Q: A tyrosine stands in one loop of this target, a DUF1292 domain-containing protein from Eubacteriales. How does a 90-residue minibinder meet it?

Target: MDPFAVMLMEKNKESGVLEKEIENYTISNHGNLIESIYMIHEEEKDLVYVKITTDKDVEDWEFPAILDYYDEDTLKNVALSCKEIEDTYNPTWEVVVEFIPIQDEMQKKLQALLNKHKEQLDEVYDTIKGKKEEYK

Starting binder: SFKRELRKFAKKELKSALSKTAKELQKHKIDEEKIERLLSKINDIYNNEVDKLIKEIDDDEDDDEIIKKFIKELEQLFQYFKSLVKEVIQ

In silico complex, binder last:
Amino acid sequence: MDPFAVMLMEKNKESGVLEKEIENYTISNHGNLIESIYMIHEEEKDLVYVKITTDKDVEDWEFPAILDYYDEDTLKNVALSCKEIEDTYNPTWEVVVEFIPIQDEMQKKLQALLNKHKEQLDEVYDTIKGKKEEYK
Amino acid sequence: SFKRELRKFAKKELKSALSKTAKELQKHKIDEEKIERLLSKINDIYNNEVDKLIKEIDDDEDDDEIIKKFIKELEQLFQYFKSLVKEVIQ
């Protein structure tokens, strides 16, 4: 698995534009699952929003099946929240974690998040095998 | 769906642009770490702007007009990315 470079930028809440570079991370595994990532500076703490998705382009029947069987609670020990996003090309979830200023520690958190996500995805892919007729 | 097809188009455009940008920067002997940082930045900005464009679509608007606006916005983004690439190569 080739390393994947991830740049965290701050999103301006009012304009919705990514303006400031915050930090760079090197993700050893599953970095391709990150569709987008940004930080929002909140009054009490900085929050990192990570949109994670599938590692393949899913078929039309697979889309609802993956959403049905994906257990969003899988990530509760590493994230503040995880919920599915509407109007996406592939099944996608928005995950919120607290920003960690120590680069190495934030990098480890992102890697742990991605590892858990990949594990869940693989279980879902296996579980939905043979369910195509149920989702036509 | 219409929104899903727009995202598919946008994803293909980004993938092509990132590949071409990486090759261009490699030809100019740009440090690999700098290449990866620029590509990640482009990816972040692009996906953020695509998300905004998709959320702003008015379902009552004609599909052809939505497509024209979408493509125009993507072209503006790629012009901006060209300026970022030029700064790295200089």

A: The binder's first helix lies against that residue, target Tyr89, while its second runs along the target's strands. Every structure and binding outcome here is a prediction, not a measurement.

Q: What does the swap R37Q do in the second helix?

A: It is predicted to diminish binding. Both side chains rest against target Asn24, so contacts don't explain it, though losing a positive charge may matter on this acidic target.

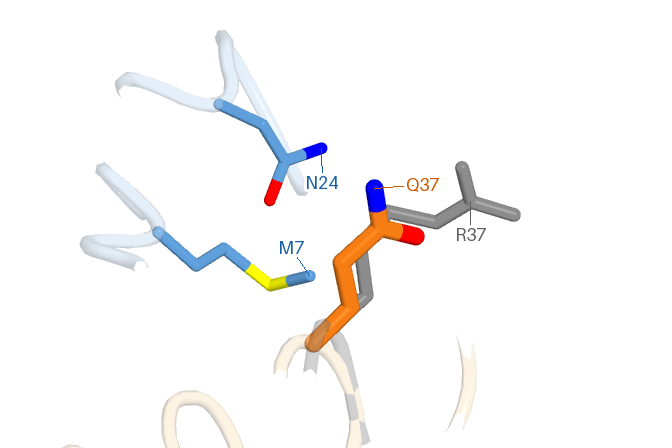
R37Q with target Met7 and Asn24, showing the old side chain in gray, the new in orange and target residues in blue. In every panel, a dashed line is a polar contact in that particular model; the description keeps to bonds found in a majority of the models.

Q: And I45Q, further along that helix?

A: A large predicted loss. Binder Ile45 sits against target Met9, and with glutamine no reliable bound arrangement emerges. A polar amide probably suits this greasy spot poorly.

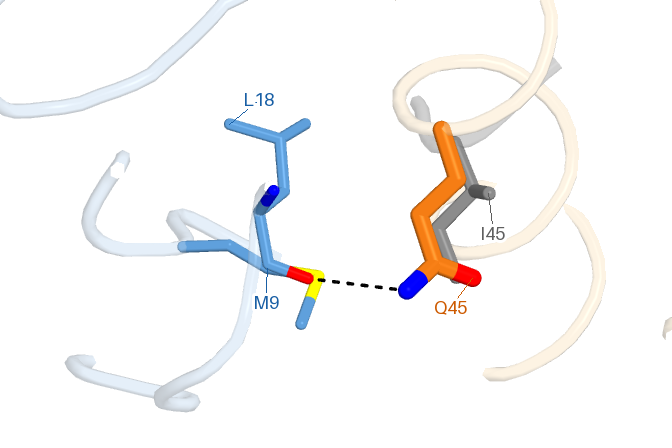
I45Q with target Met9 and Leu18.

Q: What about reversing a charge with E36K?

A: Predicted affinity holds about level. Binder Glu36 only grazes target Ala5; lysine leans on it more, to no clear benefit.

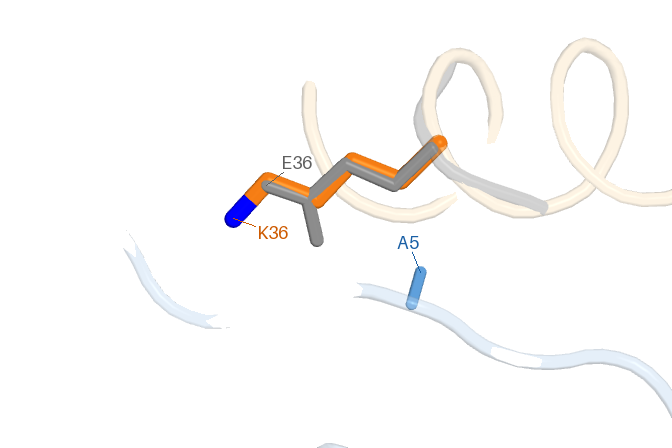
E36K with target Ala5.

Q: D44E lengthens an acid on the second helix. What follows?

A: Predicted binding is weaker. Binder Asp44 brushes target Met7, Met9, Leu18 and Ile37. Glutamate hydrogen-bonds to the Ile37 backbone, but binder Ser40 loses its bond to the Met7 backbone. The longer acid may fit awkwardly among these nonpolar residues.

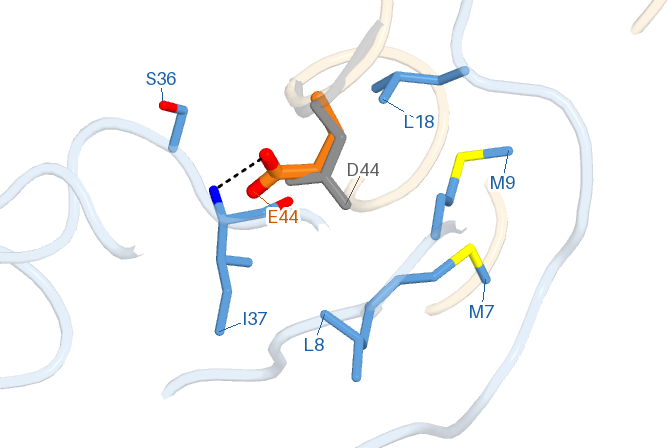
D44E with target Met7, Met9, Leu18 and Ile37.

Q: How does I45L fare?

A: The predicted effect is negative. Leucine settles against target Leu18 instead of Met9, and the same binder Ser40 bond disappears. Shape apparently counts as well as greasiness, so isoleucine stays.

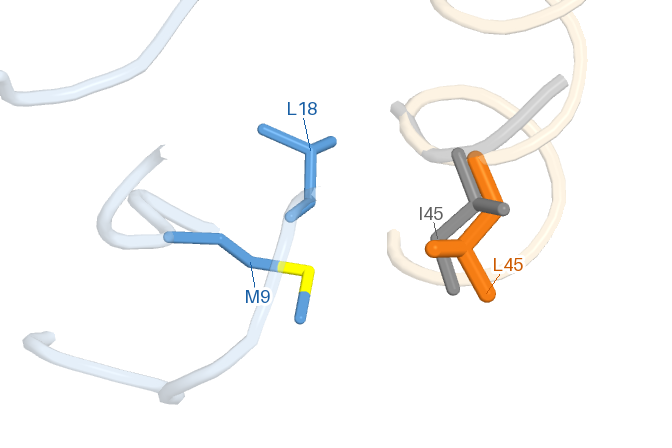
I45L with target Met9 and Leu18.

Q: In the first helix, what comes of R7K?

A: Little predicted change. Binder Arg7 hydrogen-bonds to the backbone of target Asp87 and lies along Asp87, Thr88 and Tyr89. Lysine trades all that for a salt bridge to target Glu35, seemingly an even exchange.

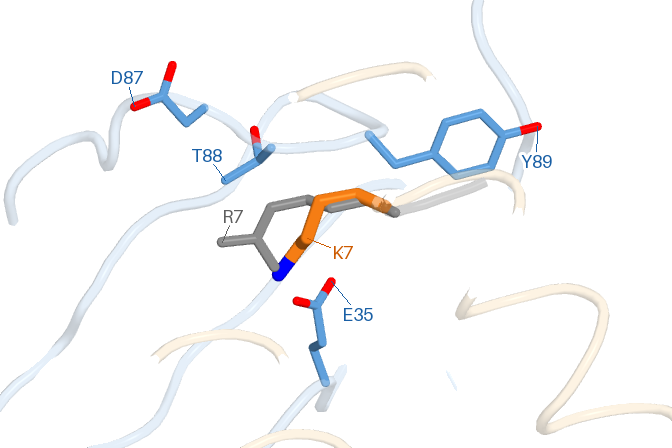
R7K with target Glu35, Asp87, Thr88 and Tyr89.

Q: And R7N at the same position?

A: Predicted affinity increases, making this the current lead. Asparagine keeps only the bond to the target Asp87 backbone. Binder Ser1 now bonds to Asp87, and binder Arg4 gains contact with Asp87 and the Thr88 backbone. In return, Arg4 stops leaning on Tyr89 and releases the target Val58 backbone, and binder Lys3 loses its Asp87 salt bridge. A shorter side chain may let the helix settle better against this loop.

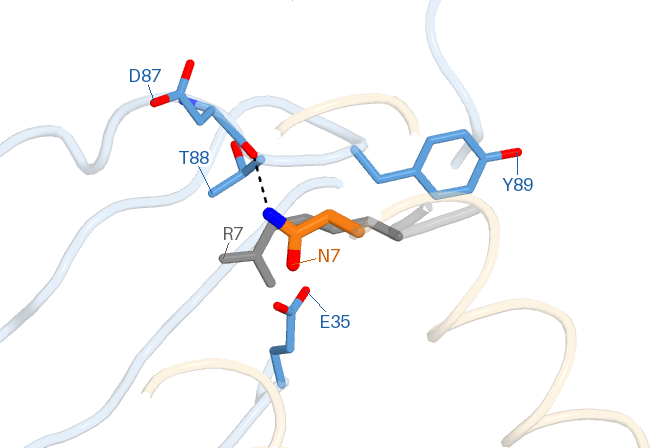
R7N with target Glu35, Asp87, Thr88 and Tyr89.

Q: What does S1T/R4W/N47S do across the two helices?

A: Predicted binding is far weaker, with no dependable pose. In the current lead, binder Ser1 bonds to target Asp87, and binder Asn47 to the target Glu35 backbone. Binder Arg4 pairs with target Asp60, touches Phe63 and bonds to the Thr88 and Tyr89 backbones. Tryptophan cannot form that salt bridge, making it a suspect, but the trial doesn't separate the swaps.

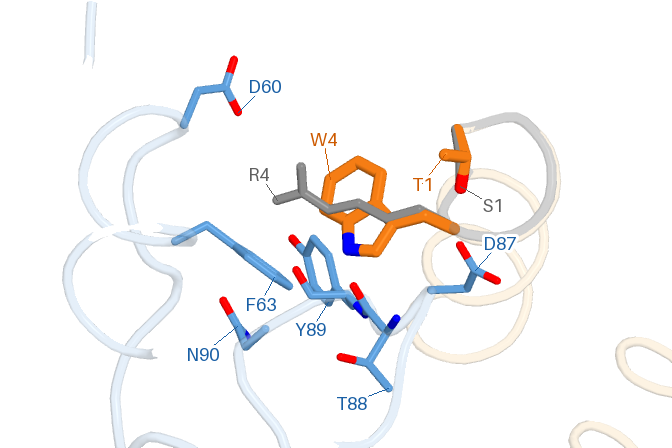
R4W and S1T laid onto the earlier design's pose, with target Asp60, Phe63, Asp87, Thr88 and Tyr89.

Q: D44N turns an acid into an amide. What happens?

A: It is predicted to boost binding and joins the current lead. Where aspartate barely made contact, asparagine hydrogen-bonds to the backbones of target Met7 and Ile37. Its amide both donates and accepts hydrogen bonds, which probably suits these strands better than either acid. Binder Ile45 regains target Met9 and binder Lys52 bonds to the target Gly16 backbone, though binder Asn47 lets go of target Glu35.

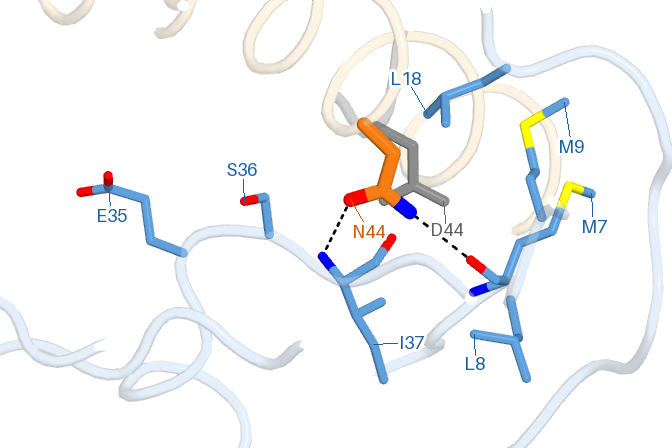
D44N with target Met7, Met9, Leu18 and Ile37.

Q: Back in the first helix, how about K8M?

A: The predicted effect is neutral. Either side chain lies against target Tyr89, suggesting that this contact needs no charge. Binder Lys11 loses a salt bridge to target Glu35, and binder Lys52 its bond to target Gly16, without evident cost.

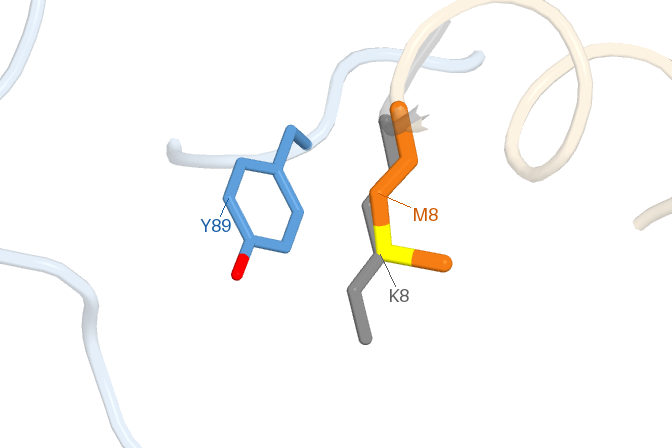
K8M with target Tyr89.

Q: What about E33L/N47H/K55A, all in the second helix?

A: A predicted gain, and all three enter the current lead. Binder Asn47 touches target Ser36, whereas histidine's ring covers both Glu35 and Ser36. Binder Asn44 also nestles against target Ile37. Binder positions 33 and 55 make no lasting contact before or after, but this trial alone cannot assign credit.

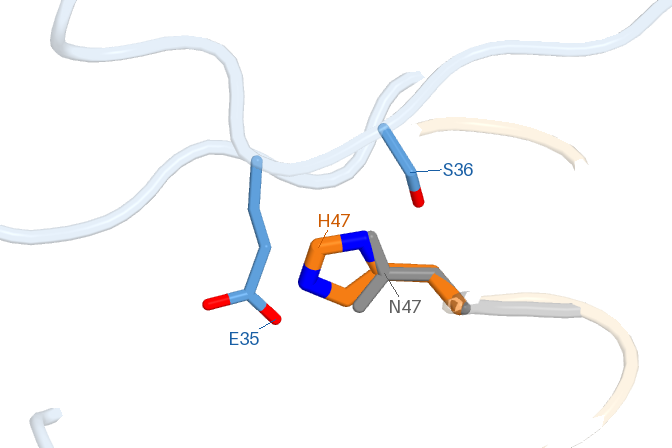
N47H with target Glu35 and Ser36.

Q: L33E/E36Q/A55K undoes two of those swaps and adds another. What results?

A: Predicted binding is about the same, so the current lead stands. Binder positions 33 and 55 still lack steady contacts, and Gln36 skims target Ala5 as glutamate does. That points to binder His47 as the source of the earlier gain, although the added swap leaves some doubt.

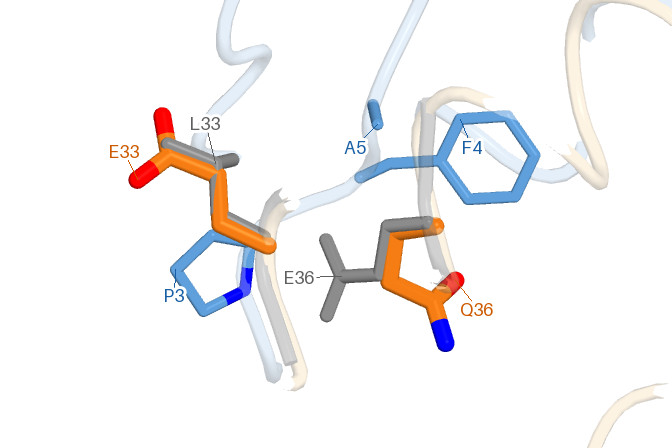
E36Q and L33E with target Pro3, Phe4 and Ala5.

Q: How does N48Y do on the same helix?

A: Predicted affinity decreases sharply. Binder Asn48 hydrogen-bonds to target Lys11 and the Gly16 backbone, and touches Leu18. Tyrosine keeps the Gly16 bond and spreads over target Lys11, Val17, Leu18 and Tyr38, but forfeits the Lys11 bond. Despite new contacts from binder Asn7 and His47, binder Arg4 stops resting on target Asp87 and Thr88, and binder Ser40 leaves target Val6. The bulky ring may nudge the whole binder out of place.

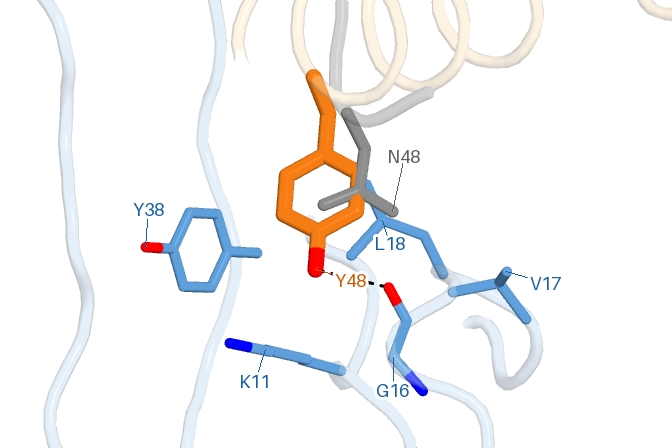
N48Y with target Lys11, Gly16, Val17, Leu18 and Tyr38.

Q: And D51S, a helical turn later?

A: Neither a predicted gain nor a loss. Binder Asp51 forms a salt bridge with target Lys51, and serine substitutes a hydrogen bond, which seems to suffice.

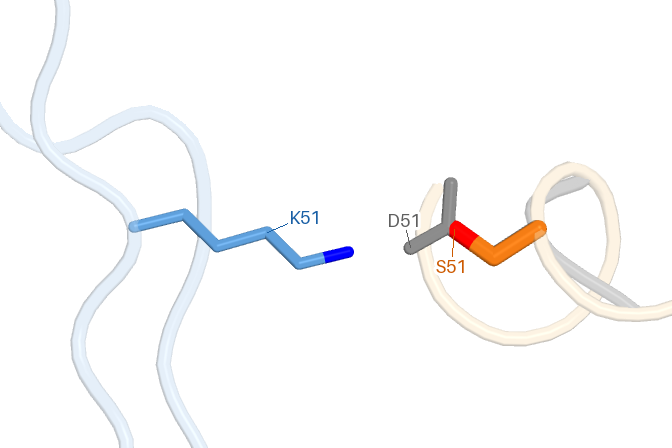
D51S with target Lys51.

Q: What does E36K do in the current lead?

A: Predicted affinity again barely moves. Glutamate's glancing contact with target Ala5 gives way to a hydrogen bond to the target Pro3 backbone, perhaps too exposed to matter.

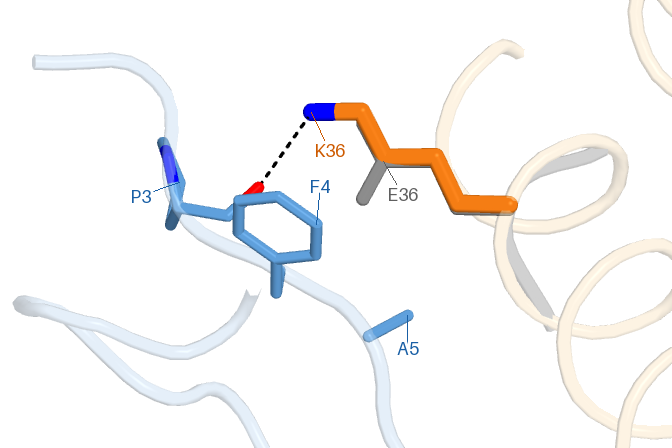
E36K with target Pro3, Phe4 and Ala5.

Q: And the charge reversal E49K?

A: Predicted binding is essentially unchanged. Binder Glu49 hardly reaches target Gly16 and Val17, and lysine finds no regular partner. Binder Lys52 merely shifts its backbone bond from target Gly16 to Ser15.

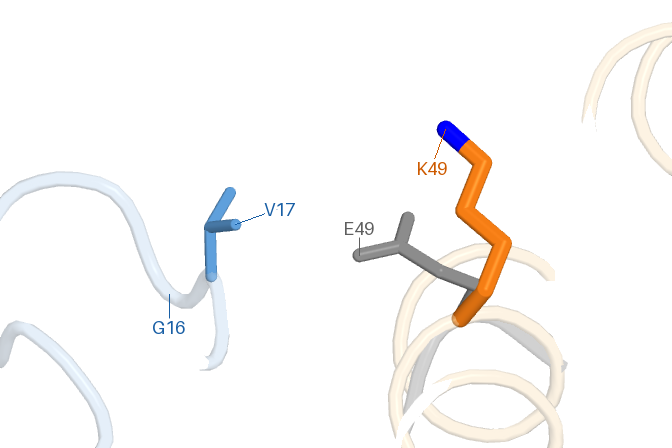
E49K with target Gly16 and Val17.

Q: Which design comes out best overall?

A: The one carrying R7N/E33L/D44N/N47H/K55A. Its predicted binding is far stronger than the starting binder's, and its interface is modelled with confidence.

Final binder: SFKRELNKFAKKELKSALSKTAKELQKHKIDELKIERLLSKINNIYHNEVDKLIAEIDDDEDDDEIIKKFIKELEQLFQYFKSLVKEVIQ

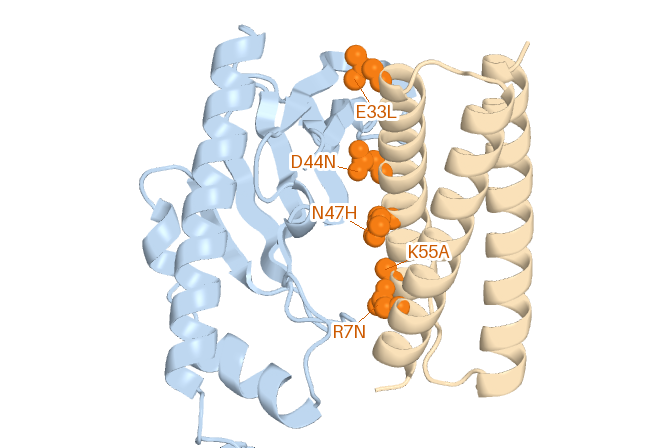
The final complex, with the target in pale blue, the binder in pale orange and side chains that differ from the start as orange spheres.

Q: So what does this target want from a binder?

A: On the binder's second helix, the predictions favor compact amides with specific partners: Asn44 for the target Met7 and Ile37 backbones, and Asn48 for target Lys11 and Gly16. They also favor binder Ile45 against target Met9 and Leu18, Arg37 beside target Asn24, and probably His47 over target Glu35 and Ser36.

On the first helix, they favor a short, polar Asn7 at the target Asp87 backbone, and probably Arg4 linking target Asp60 to the Tyr89 loop. Binder positions 8, 33, 36, 49, 51 and 55 tolerate the swaps tried.

They argue against an acid at binder position 44, glutamine at 37, glutamine or leucine at 45, and a bulky ring at 48, even one that touches more of the target.